A surface made largely of threonine, serine and small aliphatic residues poses an awkward chemical problem: it offers little hydrophobic bulk to bury, and any hydroxyl that is covered must give up contact with water. The site considered here, a group of strands and loops with two acidic residues, belongs to a BIG2 domain-containing protein from Listeria.

The target sequence is: MRNPAPEPSSVTVDNVTKSVEVGSTVNITATVEPPESDQAVTFSTSDTSIATVSGAGVVTGVATGTATITIASKVKSTIKADVTITVTDSE

The starting design, a helical minibinder of 67 residues, is: SRLEGKYMRALKEKAETDPRYKALFDEQIRGYQENPDYTDAEAKAVRRRILAKVIPLYDADQAKAQQ

Co-folded model of the target and the binder:
């Protein structure tokens, strides 16, 4: 057996804020540190009436406003990060 | 697009007080949540389906208000 992977110590996201238009999508890119650790994460939203998120990190804008998406390590859920989503009008 | 934004904004605003719009707004949210691994194409399909229902409702309401 190879050495076991180190435990997750943090989640790093590409941006702590993102914008999306109503009815469009944007993706959250997240990396669990250290890179040799298990990379599996879960996504959740603070307000589905503003923004929803898929299990693959695809965020959909539902209505104008702001919502927080939380990305948590699946193997150690206390290791997590937040992304603030601003949903804007599509014009 | 510009026209779609008008209708989607109206949907959100009117859903606060009008059950017809509330039902459509809730249908939209259920649509996004039916598949927790939804794709961008699925999200756009939900939005188009909701727009197809909102447009005639909103336009008829506006025509009445102009009388």

Every structure is computed, and every statement about binding is inferred from those structures rather than measured. Each mutant is compared with the parent, the best design up to that point. Replacements are always in the binder, and target residues are identified as such.

F25S/D40N is expected to lower affinity for the target. It removes an aromatic ring from helix 2 and a negative charge from helix 3. Neither the starting design nor the mutant can be placed reliably on the target, so contacts cannot explain the decline.

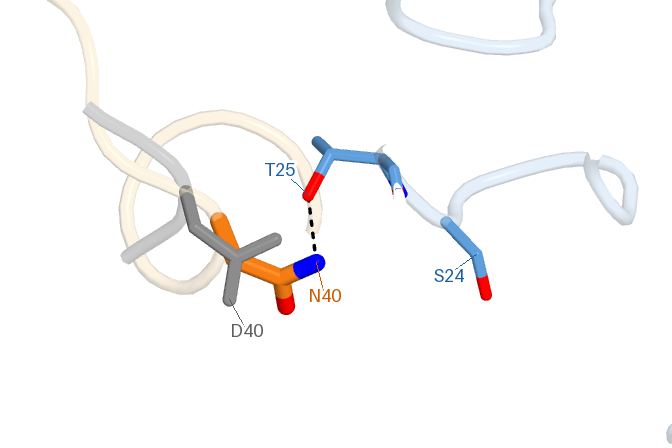
D40N beside target S24 and T25, with the old side chain in gray, the new in orange and target residues in blue. These views use one predicted model apiece and draw its polar contacts as dashes; some don't hold up in repeat predictions, and the text doesn't count them.

Here I29W/D40S is examined, and predicted binding is diminished. Helix 2 gains a bulky indole while helix 3 trades a carboxylate for a hydroxyl. The binding mode remains uncertain, and neither replacement can be blamed alone.

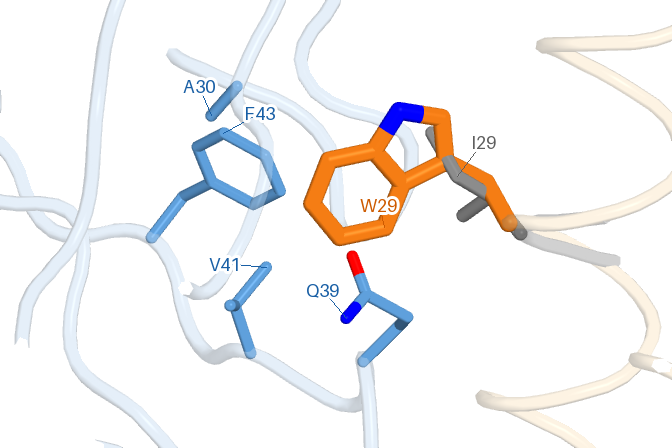
I29W near target A30, Q39, V41 and F43, with the parent superimposed on the mutant's pose.

For K6N, modeled binding is about on par with that of the parent. Removing this positive charge from helix 1 leaves the placement unresolved, and the starting design is retained.

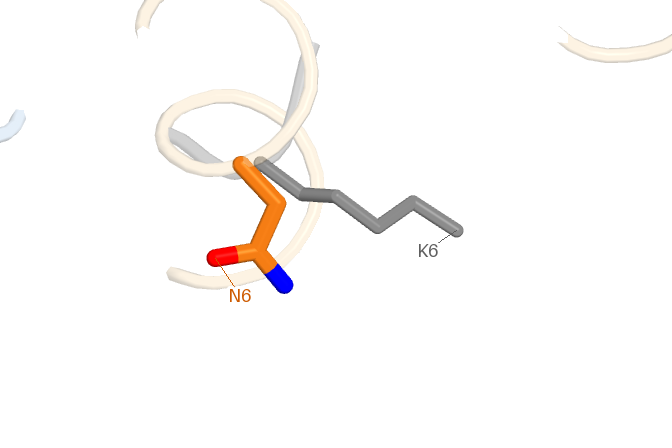
K6N, with the parent superimposed on the mutant's pose and no target residue near enough to draw.

With K12R, the binder is predicted to hold the target more loosely. The helix 1 charge is preserved but spread over a guanidinium group. Without a dependable pose for either design, the cause is unclear.

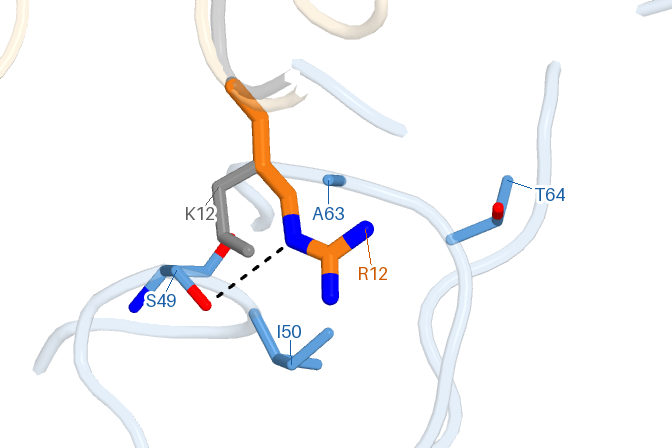
K12R near target S49, I50, A63 and T64, with the parent superimposed on the mutant's pose.

What is modeled next is F25L/Q28L/Y38L, and it appears to enhance binding greatly. A well-defined pose emerges, in which the loop residue L38 rests against target T60. In helix 2, L25 grazes target S49 and V62, and L28 just reaches the same valine. Leucine plausibly suits the methyl groups of this surface, although the three contributions cannot be separated. This mutant becomes the parent.

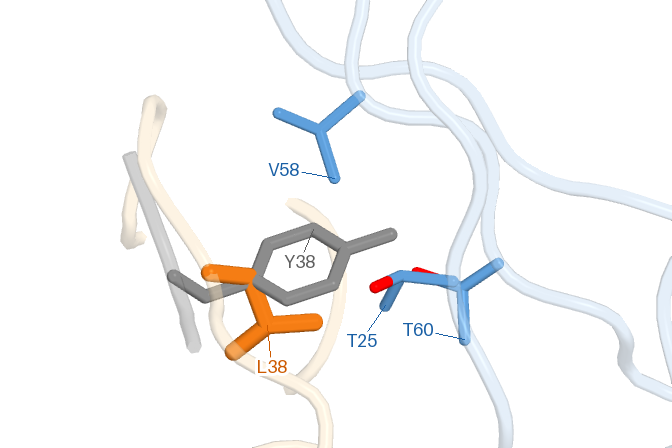
Y38L near target T25, V58 and T60, with the earlier binder superimposed on the mutant's pose.

R2K/Y32R/Q33M is expected to lower affinity sharply. In the parent, R2 of helix 1 has no persistent partner, whereas in helix 2 Y32 lies across target T52, T60 and V62 and Q33 meets target T52. The mutant has no reliable pose. Exchanging a broad ring for a charged chain is a likely cause, though it is not isolated.

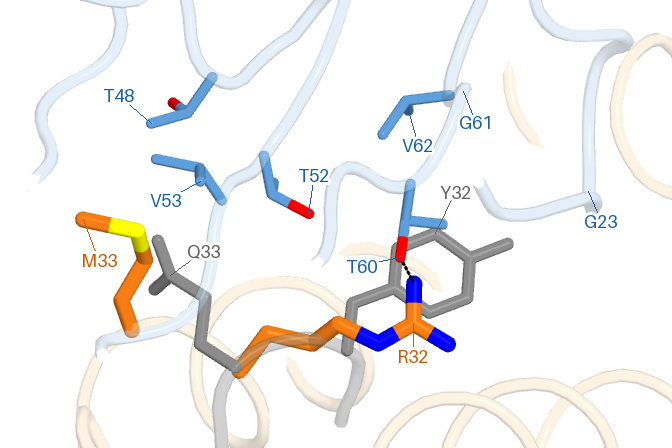
Y32R and Q33M with target G23, T48, T52, V53, T60, G61 and V62.

Here L38A is examined, and computed binding is greatly diminished. Leucine covers target T60 in the parent; with alanine, the complex is no longer well defined. This single replacement suggests that the loop needs more nonpolar reach than a methyl group provides.

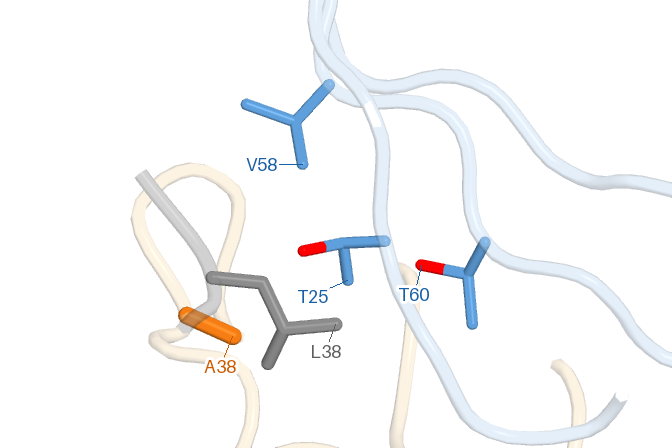
L38A beside target T25, V58 and T60.

For I29W alone, predicted binding is far weaker than that of the parent. I29 sits against target T48 and T52, and with tryptophan the placement becomes uncertain. The indole is probably too large where helix 2 approaches these threonines.

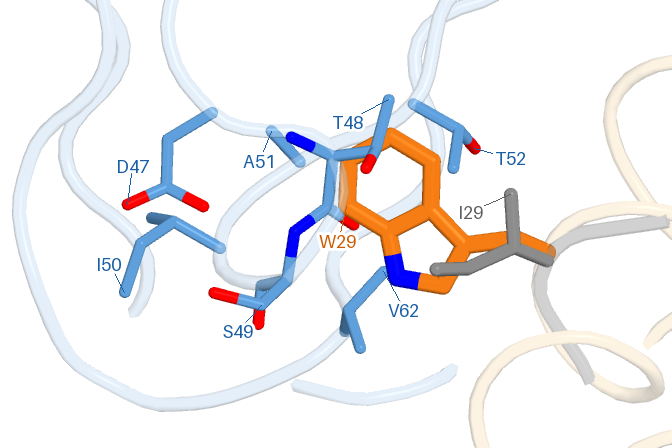
I29W near target residues D47 to T52 and V62, with the mutant superimposed on the parent's pose.

With Q33D, the binder is predicted to hold the target more loosely. Glutamine lies against target T52, whereas the shorter aspartate only brushes target T52 and V53. Reduced packing, and perhaps a charge placed beside neutral residues, may account for the loss.

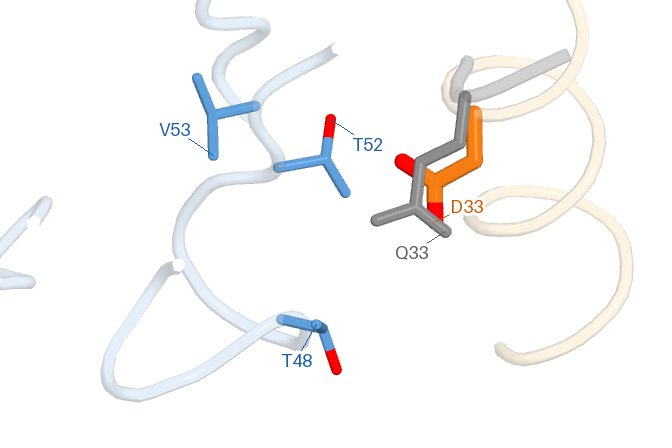
Q33D beside target T48, T52 and V53.

The pair G5S/G31S is modeled next, and it appears to enhance binding. In helix 1, G5 scarcely reaches target D89, but S5 forms a hydrogen bond with it. Position 31 in helix 2 has no lasting contact either way. The new bond is an attractive explanation, although replacing glycines may also steady the helices. Both serines are carried forward.

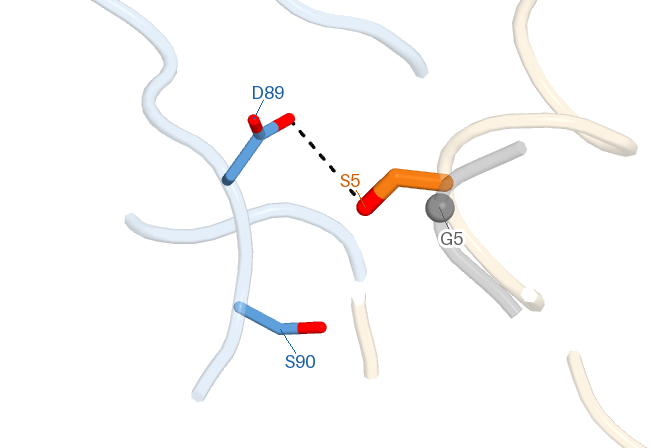
G5S beside target D89 and S90.

I29S/L38Y/A43E is expected to lower affinity severely. In the parent, I29 meets target T48 and T52, L38 covers target T25 and T60, and A43 of helix 3 skims target G23, T25 and T60. The mutant cannot be placed with confidence. All three positions become more polar, and any could be responsible.

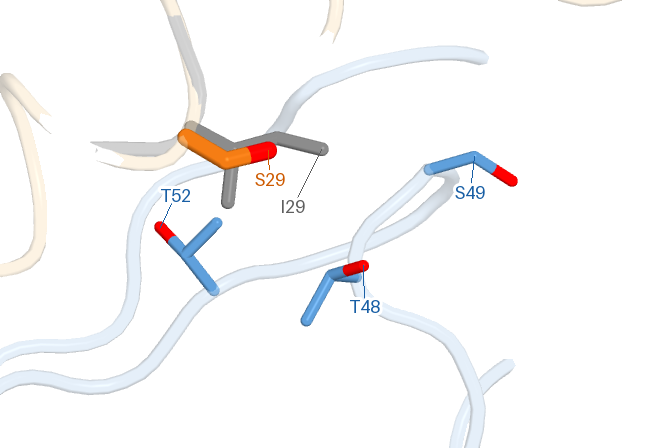
I29S near target T48, S49 and T52, with the mutant superimposed on the parent's pose.

Here R9K/I29V/L38K is examined, and predicted binding is much diminished. The replacements alter a salt bridge from R9 in helix 1 to target D89, shorten the side chain facing target T48 and T52, and put a charge where leucine covers target T25 and T60. No dependable pose remains. L38K is the most drastic change chemically, but its share is unknown.

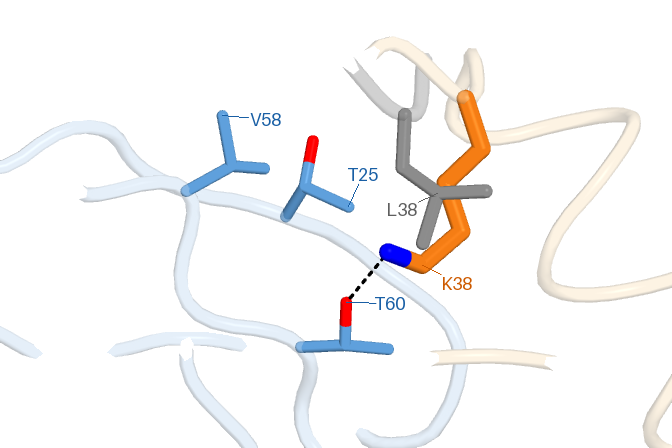
L38K beside target T25, V58 and T60.

For M8I, modeled binding is stronger than that of the parent. Methionine in helix 1 makes only glancing contact with target V62, while isoleucine settles against target A63. Binder R2 also gains a backbone hydrogen bond to target E91. The compact, branched side chain may seat the helix better, and it is kept.

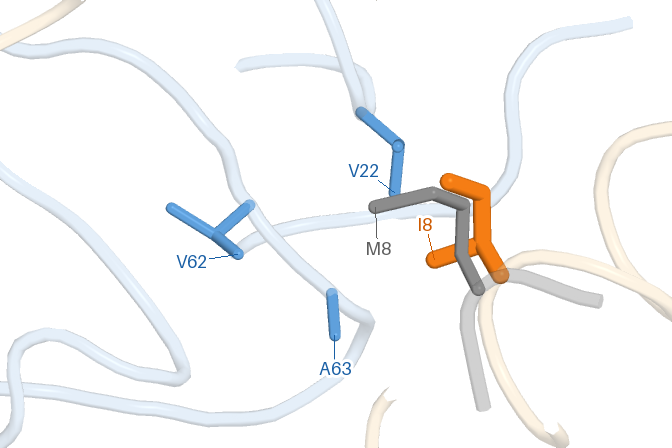
M8I beside target V22, V62 and A63.

With S1L/A43L, the binder is predicted to hold the target far more loosely. The parent's N-terminal S1 makes a backbone hydrogen bond to target S90, and A43 lightly touches target G23, T25 and T60. The mutant's pose is uncertain. Leucine may crowd position 43, although an effect at the terminus cannot be excluded.

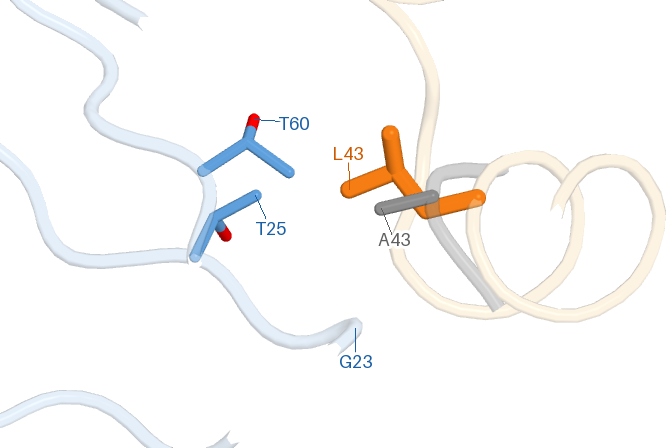
A43L beside target G23, T25 and T60.

What is modeled in this case is L25N, and it appears to impair binding greatly. Leucine only grazes target S49 and V62, and asparagine keeps no consistent contact. Binder I29 gains contact with target V62, but binder K12 loses its packing against target A63. L25 may therefore help position its neighbors, mattering more than its own light contacts imply.

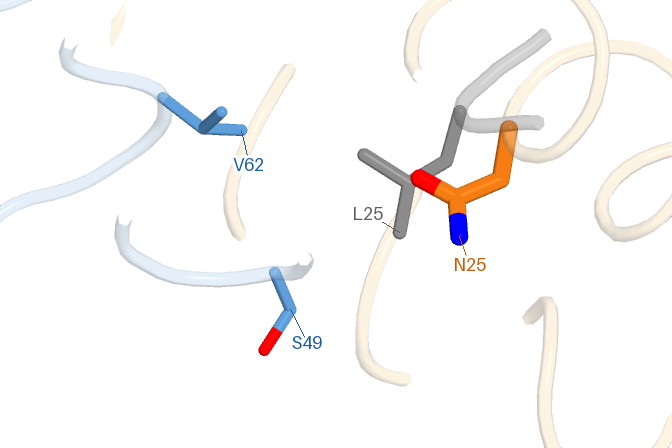
L25N beside target S49 and V62.

R47Q is expected to raise affinity for the target. Arginine in helix 3 lies against target V22, whereas glutamine merely brushes target V22 and G23, and the backbone hydrogen bond from binder R2 to target E91 disappears. These contacts do not explain the gain, though removing a charge beside valine might lessen the cost of desolvation. The replacement is retained.

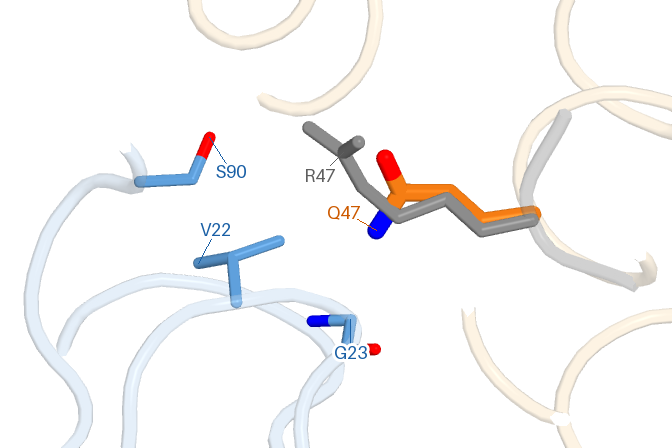
R47Q beside target V22, G23 and S90.

The best design overall is thus G5S/M8I/F25L/Q28L/G31S/Y38L/R47Q, which has a confidently modeled interface and is predicted to bind far better than the starting design.

Its sequence is: SRLESKYIRALKEKAETDPRYKALLDELIRSYQENPDLTDAEAKAVQRRILAKVIPLYDADQAKAQQ

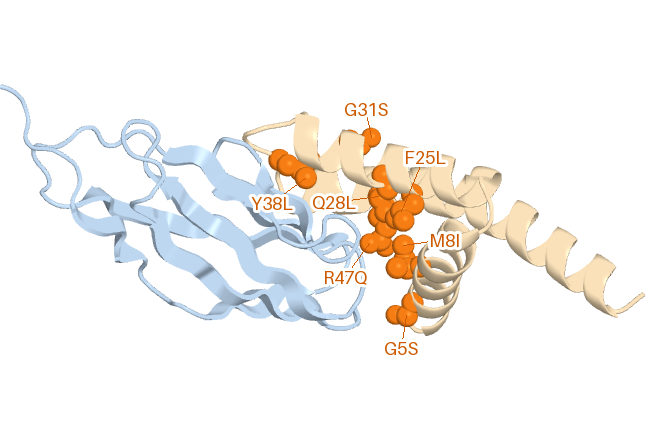
The final complex, with the target in pale blue, the binder in pale orange and side chains that differ from the start as orange spheres.

The predictions favor a binder that covers this target's threonines and small nonpolar residues with medium-sized aliphatic side chains: I8 against target V22 and A63, I29 against target T48 and T52, and L38 against target T60, with L25 apparently in support. Among them, the ring of Y32 spans target T52, T60 and V62, neutral Q33 meets target T52, and K12 lies along target S49, I50 and A63.

Hydrogen bonds surround this packing. At one end, binder S1 engages target S90 and E91 through backbone bonds, and the small hydroxyl side chain of S5 reaches target D89. Elsewhere, binder P36 makes a backbone bond to target S54, D40 bonds to the backbone of target T25, and K44 bonds to target S24.

Glutamine is preferred over arginine at binder position 47. Single replacements argue against truncating L38, enlarging I29 to tryptophan, making position 25 polar, or placing aspartate at 33. Less directly, combined replacements caution against losing the ring at 32, adding charge at 38, or putting a large or charged residue at 43.